# Shaping a minibinder against a cupin domain

The target is the C-terminal cupin domain of a type II phosphomannose isomerase from Aquabacterium. The site is a largely hydrophobic face of beta strands, bordered by loops and charged residues.

Target sequence: MSPTDLPAAAHLDEAEQRPWGSFEVLAERPAIKLKRLDVQPGARLSLQRHRLRHEHWFVIDGLAEVEVDGTPCTLGPGDSINVPLGAWHRLANIGQGPLTLIEIQTGSGLREDDIERAADDYGRHLPGAAS

Starting binder, 71 residues: LEERAREVSEMLDRGIEEVEEEIEEEDDEDDRFKLKILRILRKWLRYMRENGKLNEQSFDFFKFVIPLIMD

Modelled complex:
């Protein structure tokens, strides 16, 4: 299994499934959380922002388009970008294969419900949508 | 690039060895979790190195993340 020498989403008990792919928390401290995101080809996360955290994204493999406050940037393996506190941002897999990236969260509140969505291909930004 | 890749690889190997020694002295869940994540990072570094995907940003990333896991 050479293409899967990387820790993959195949560890389903630890990874949380989402319509765009999955994520897994790799490390967690009171002010720092490290996550792996696996995004399916052609999928994108919601346009979102957070009140209490900064984010740094580092691409392991694949090709990402990252929009921060309306400014798009293309990231390939080894590239990274900072998402400032409160910035509207959206991650998209614009490549033909899976996108794997690491997200570092820092801040005073790293709760998963610290999220505001403005647009979501899956309707999760609407009132009454499941979290 | 090769010198920096070796530097980061040695940093990861040293961190893993340190946690392995701590587990031998007093095995706990926090150290086992650190070891798991460091080994995952080592696999990713090897993957990126073997596929020519390392650059200055990747070296900065590993230098930042490894101490975070170790702390």
């Amino acid at each position: 299994m050479s293409p899967t020498d990387l820790p993959a989403a195949a560890h389903l008990d630890e990874a949380e499934q989402r319509p765009w792919g999955s994520f897994e928390v790799l490390a967690e401290r009171p002010a720092i959380k490290l996550k792996r995101l696996d995004v399916q080809p052609g999928a994108r996360l919601s346009l979102q922002r957070h009140r209490l955290r900064h984010e740094h994204w580092f691409v392991i493999d694949g090709l990402a388009e990252v929009e921060v406050d309306g400014t798009p940037c293309t990231l390939g393996p080894g590239d990274s970008i900072n998402v400032p506190l409160g910035a509207w941002h959206r991650l998209a897999n614009i490549g033909q294969g899976p996108l794997t990236l690491i997200e570092i969260q820092t801040g005073s509140g790293l709760r998963e419900d610290d999220i505001e969505r403005a647009a979501d291909d899956y309707g999760r930004h609407l009132p009454g949508a499941a979290s | 690039l090769e010198e920096r890749a070796r530097e980061v690889s040695e940093m990861l190997d040293r961190g893993i060895e340190e946690v392995e020694e701590e587990i031998e002295e007093e095995d706990d869940e926090d150290d086992r979790f650190k070891l798991k994540i460091l080994r995952i990072l080592r696999k990713w570094l090897r993957y990126m190195r073997e596929n020519g995907k390392l650059n200055e940003q990747s070296f900065d990333f590993f230098k930042f993340v490894i101490p975070l896991i170790m702390d």

The structures and binding changes described here are computational predictions, not experimental observations.

The binder has three helices and meets the target through helix 2, helix 3 and the loop between them. Each variant is compared with the parent sequence, meaning the best design so far.

## The hydrophobic face and the start of helix 2

Q: What does F61L do in binder helix 3?

A: It scores below the parent sequence. Binder F61 rests against target F58, I102 and I104, whereas the leucine variant cannot be placed reliably. Leucine may lack the size and flat shape that this patch suits.

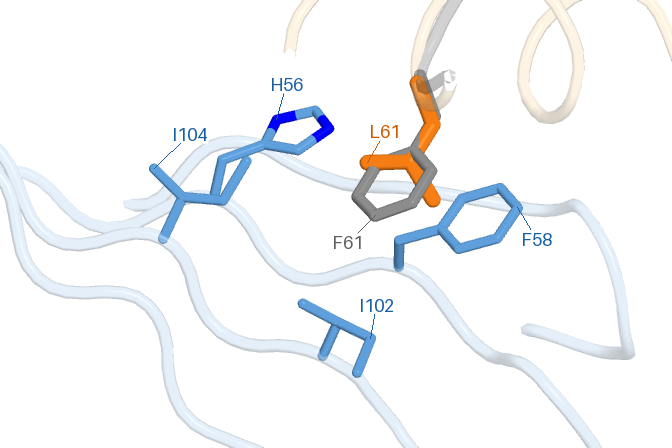
F61L near target H56, F58, I102 and I104, with the old side chain gray, the new one orange and target residues blue. Here and below, any dashes link polar atoms that lie close in one sampled model; the text goes by what most predictions agree on, which may be fewer bonds.

Q: How does D30E, early in helix 2, fare?

A: It comes out ahead in the prediction and is kept. Neither side chain holds a steady target contact, but the binder shifts, and its L68 backbone gains a hydrogen bond to target R29. Some packing is lost, as is the salt bridge from binder K53 to target D61. The benefit appears indirect.

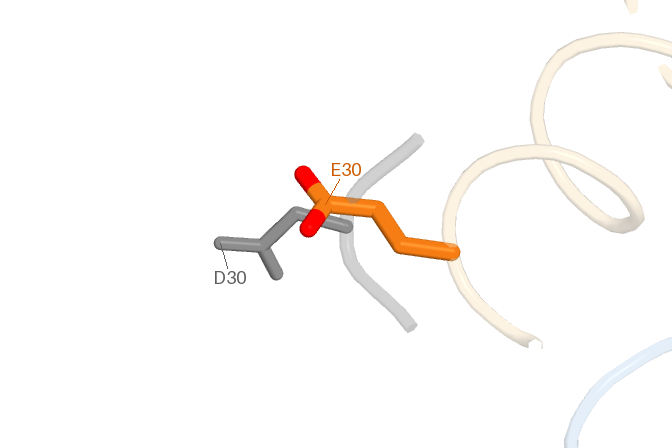
D30E, with no target residue close enough to be drawn.

Q: What about W44I+M48L, farther along helix 2?

A: The predicted effect is negative. Binder I44 keeps tryptophan's contacts with target I60 and I102 but loses target R36, while binder L48 touches target F58 and G78. The pose moves, and new hydrogen bonds to target G78 and D79 apparently do not compensate. Neither substitution can be blamed alone.

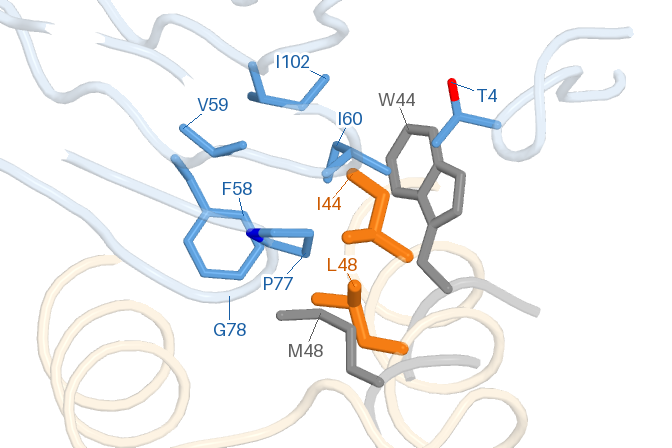
W44I+M48L beside target F58, I60, P77, G78 and I102.

Q: What follows from E29D+F61Y?

A: The variant scores far below the parent sequence. Binder Y61 still meets target F58 but leaves I102 and I104 for H56 and S80. In the shifted pose, binder D29 makes a backbone hydrogen bond to target R29. Tyrosine's hydroxyl may suit the isoleucine patch poorly, though E29D could also contribute.

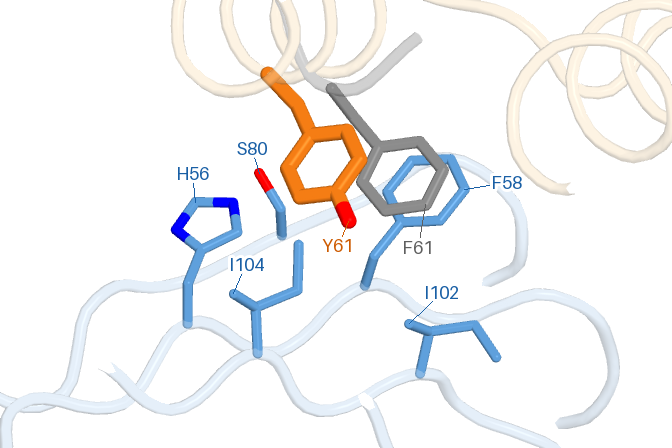
F61Y among target H56, F58, S80, I102 and I104.

Q: How does R32K+F61M compare?

A: It is predicted to be very damaging, and no dependable bound arrangement emerges. Binder R32, in helix 2, has no steady target contact to lose, so suspicion falls on exchanging the rigid ring at position 61 for flexible methionine.

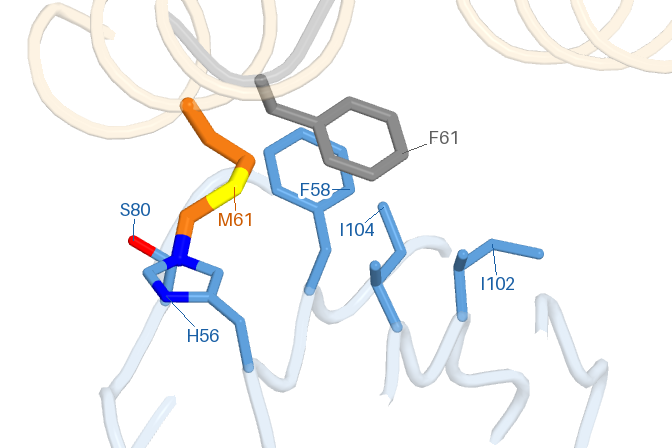
F61M with target H56, F58, S80, I102 and I104.

Q: What does E29F do on its own?

A: It comes out far behind in the prediction. Binder position 29 has no lasting target contact before or after. The pose changes, and binder E30 even gains a salt bridge to target R29, so the contacts do not explain the loss.

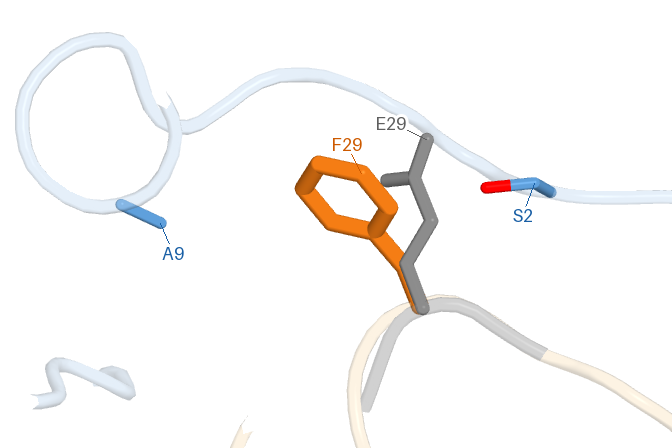
E29F near target S2 and A9, with the old binder laid onto the new pose.

## Helix 2 and the turn into helix 3

Q: What is the effect of F33I+M48F+K53T?

A: The combination is predicted to be very harmful. In the parent sequence, binder F33, M48 and K53 lie against target L26, F58 and P77, respectively; the variant has no trustworthy pose. A rigid ring at position 48 might crowd the interface, but any of the substitutions could be responsible.

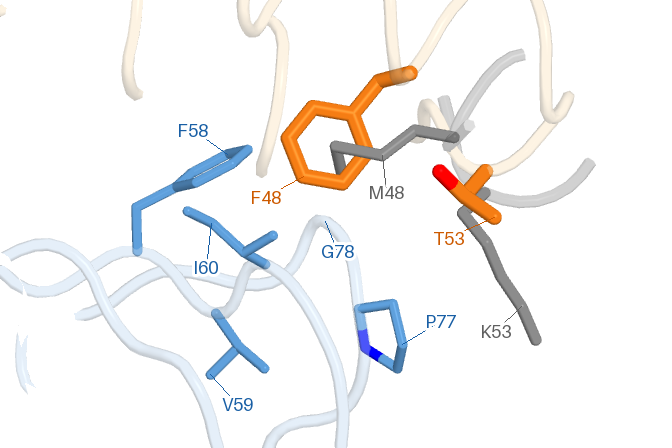
M48F+K53T beside target F58, V59, I60, P77 and G78.

Q: And Y47A+S58N?

A: This pair scores far below the parent sequence, and its placement is uncertain. Alanine cannot make binder Y47's hydrogen bond to target D61, and asparagine adds bulk where binder S58 sits against target F58. Either change could plausibly unsettle the fit.

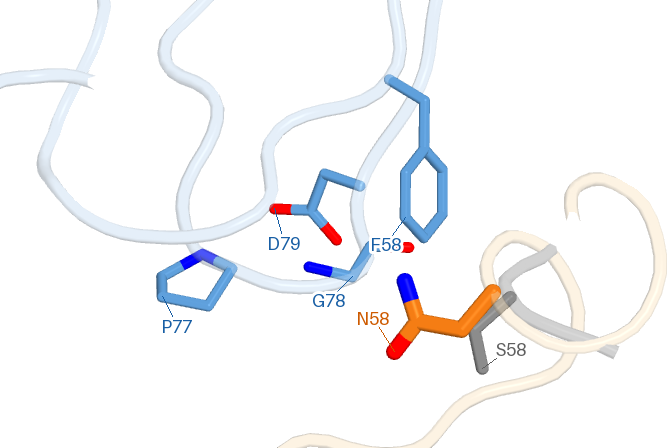
S58N laid onto the earlier pose, near target F58, P77, G78 and D79.

Q: What happens with M48L+D71N?

A: The predicted effect is positive, and both substitutions carry forward. Binder L48 keeps the contact with target F58 and adds P77, suggesting that a branched side chain fits this corner. D71N removes a negative charge at the binder's terminus, which only grazes target R29 either way. Their contributions cannot be separated.

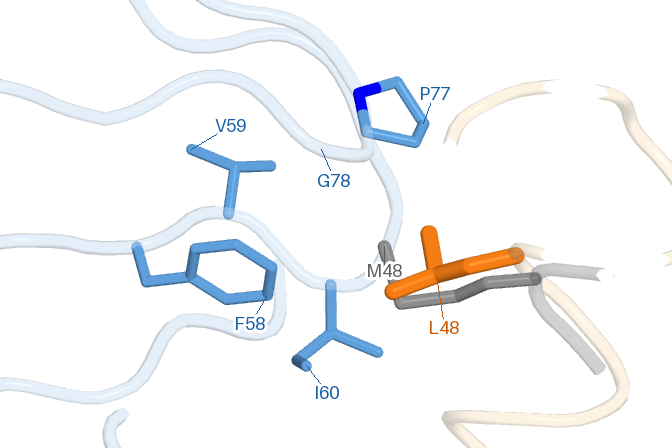
M48L next to target F58, V59, I60, P77 and G78.

Q: How does I37V+W44T fare in helix 2?

A: It is predicted to be advantageous and joins the parent sequence. Binder position 37 moves from target L26 to L34. Binder T44 keeps target I60 and trades R36 and I102 for F58. Smaller side chains may let the helix settle differently, as binder F33 now meets target A27 and E28. Since W44I+M48L falls behind, shrinking position 44 is no general recipe.

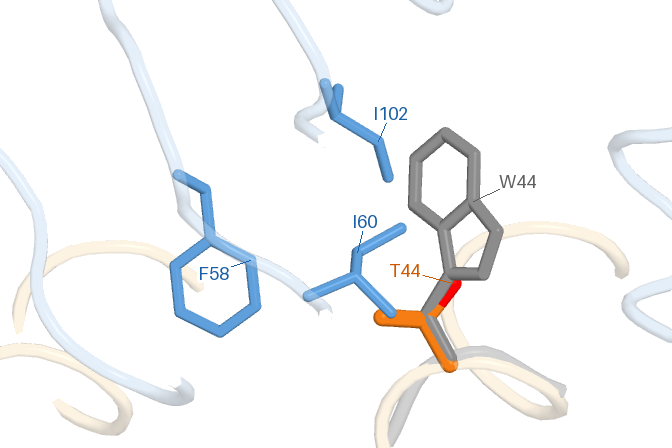
W44T near target F58, I60 and I102, with the old binder laid onto the new pose.

Q: What does N55L+F61M bring?

A: The predicted effect is strongly negative, with no reliable pose. Leucine cannot reproduce the polar side chain of binder loop residue N55, which hydrogen-bonds to target D79. Methionine removes the ring lying against target F58, S80 and I104. Every replacement of binder F61 accompanies a loss, suggesting that it matters here too.

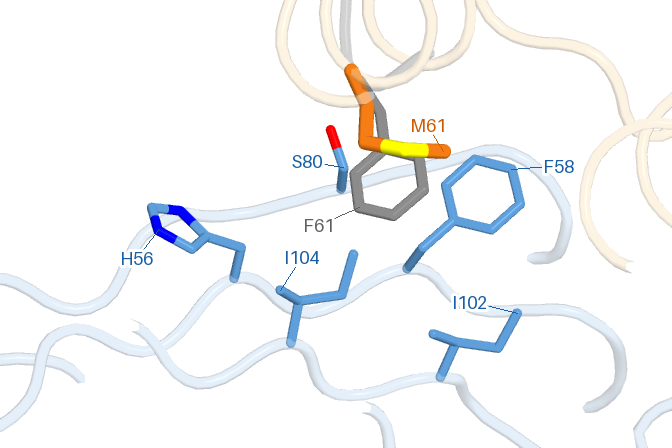
F61M laid onto the earlier pose, among target H56, F58, S80, I102 and I104.

## The rim and the outward surfaces

Q: What comes of K36R+N51K+E56D?

A: The set scores above the parent sequence and is retained. Binder R36 preserves lysine's hydrogen bond to the target L26 backbone and adds packing against L26 and A27. Binder positions 51 and 56 have no steady target contact, while binder I69 newly meets target I32. Arginine's broader end group may help, although it is not tested alone.

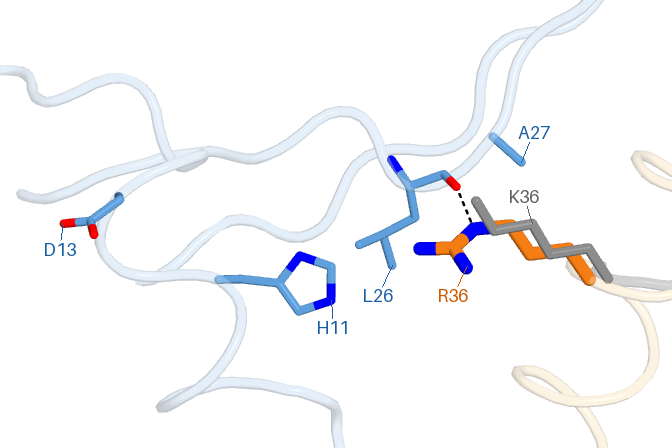
K36R beside target H11, D13, L26 and A27.

Q: How does D31S+F64W compare?

A: It is predicted to be tolerated, without gain, and is not kept. In helix 3, the larger ring of binder W64 retains target H56 and reaches I104, while binder S31 stays off the interface. Losses elsewhere, including binder F61's contact with target S80, may offset the added packing.

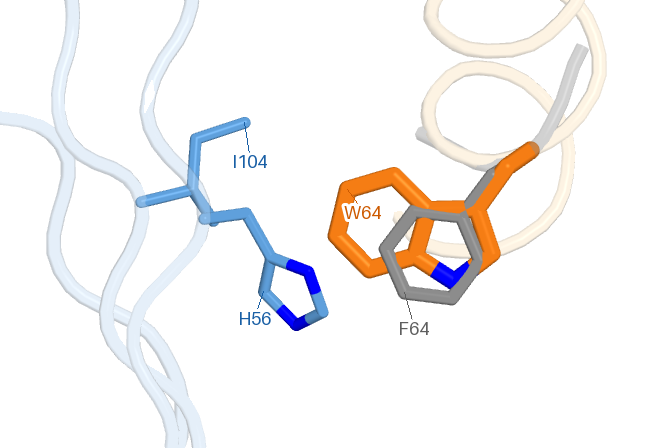
F64W with target H56 and I104.

Q: What about S9G+K34Q?

A: It scores about level with the parent sequence, which stays. Binder position 9, in helix 1, makes no steady target contact, and position 34 only brushes target R29, charged or not. Binder T44 loses contact with target I60 and I102 at no evident cost.

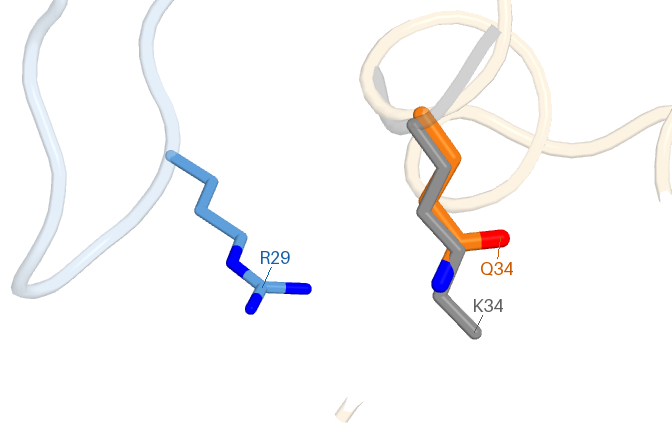
K34Q near target R29.

Q: What does E25K+D28T+F64W do?

A: The predicted effect is neutral, and nothing carries forward. Binder W64 again adds target I104, while binder Y47 loses target P3. Positions 25 and 28, in helix 1 and the following loop, lie off the interface, which may explain why their charges matter little.

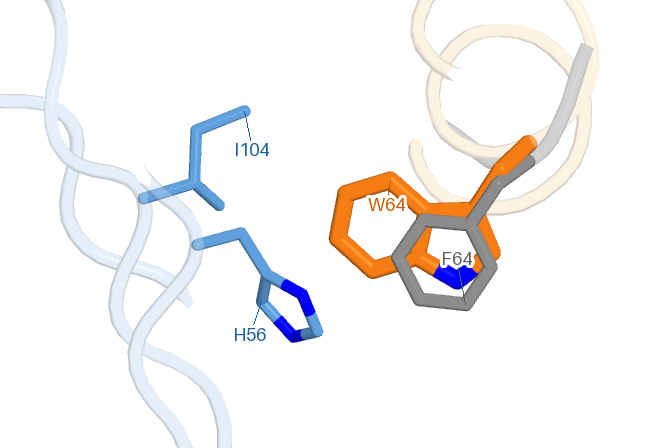
F64W beside target H56 and I104.

Q: How does D28T+D31S fare?

A: It is predicted to be harmless but no improvement, so the parent sequence stands. Neither binder position engages the target steadily, and the contacts are unchanged. These acidic side chains appear dispensable.

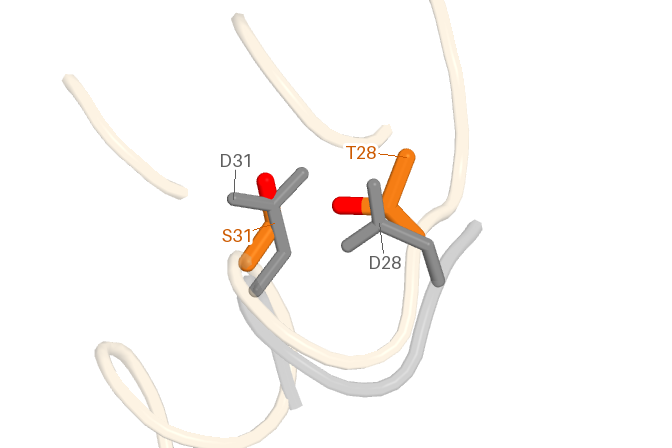
D28T+D31S, with no target residue near enough to be drawn.

Q: What happens with R14E+F64W?

A: It comes out about even in the prediction and is not adopted. The charge reversal in helix 1 lies outside the interface. Binder W64 reaches target I104, but binder Q57 loses a hydrogen bond to target S80, and some packing disappears. Tryptophan seems to redistribute contacts without net benefit.

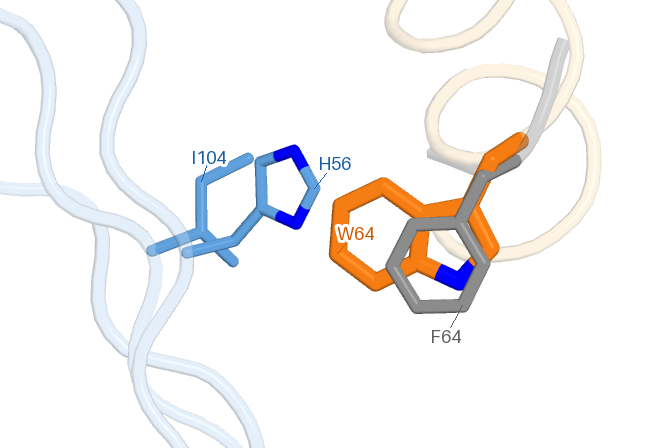
F64W next to target H56 and I104.

## The interface as a whole

The best design carries D30E+K36R+I37V+W44T+M48L+N51K+E56D+D71N and comes out far ahead of the start in the prediction.

Its sequence: LEERAREVSEMLDRGIEEVEEEIEEEDDEEDRFKLRVLRILRKTLRYLREKGKLNDQSFDFFKFVIPLIMN

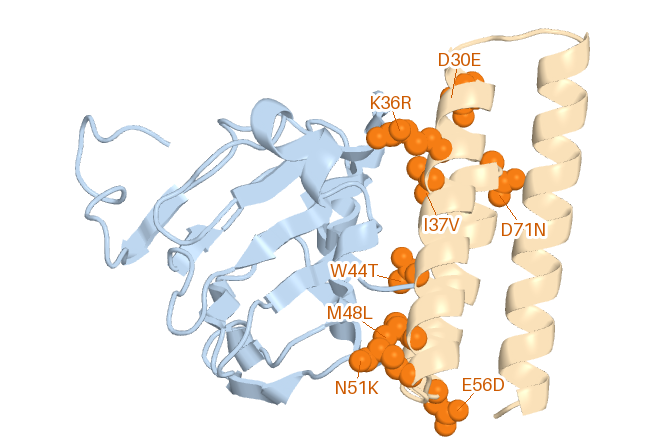
The final complex, with the target pale blue, the binder pale orange and side chains that differ from the start as orange spheres.

The predictions favor a binder that covers the target's hydrophobic strands with closely fitted side chains. The clearest preference is phenylalanine at binder position 61, against target F58 and I104. Compact V37 and T44 and branched L48 cover target L34, F58, I60, I102 and P77, although their support comes from combined substitutions.

Around that core, the favored design places polar partners: binder Y47 with target D61, N55 with target D79, small S58 with the target G78 backbone, R36 with the target L26 backbone, and acidic E30 with target R29.

The predictions disfavor leucine at binder position 61, and probably methionine and tyrosine too. They also argue against E29F and the combinations W44I+M48L, Y47A+S58N and F33I+M48F+K53T. A larger ring at position 64 and the tested changes in helix 1 look tolerable but offer no predicted gain.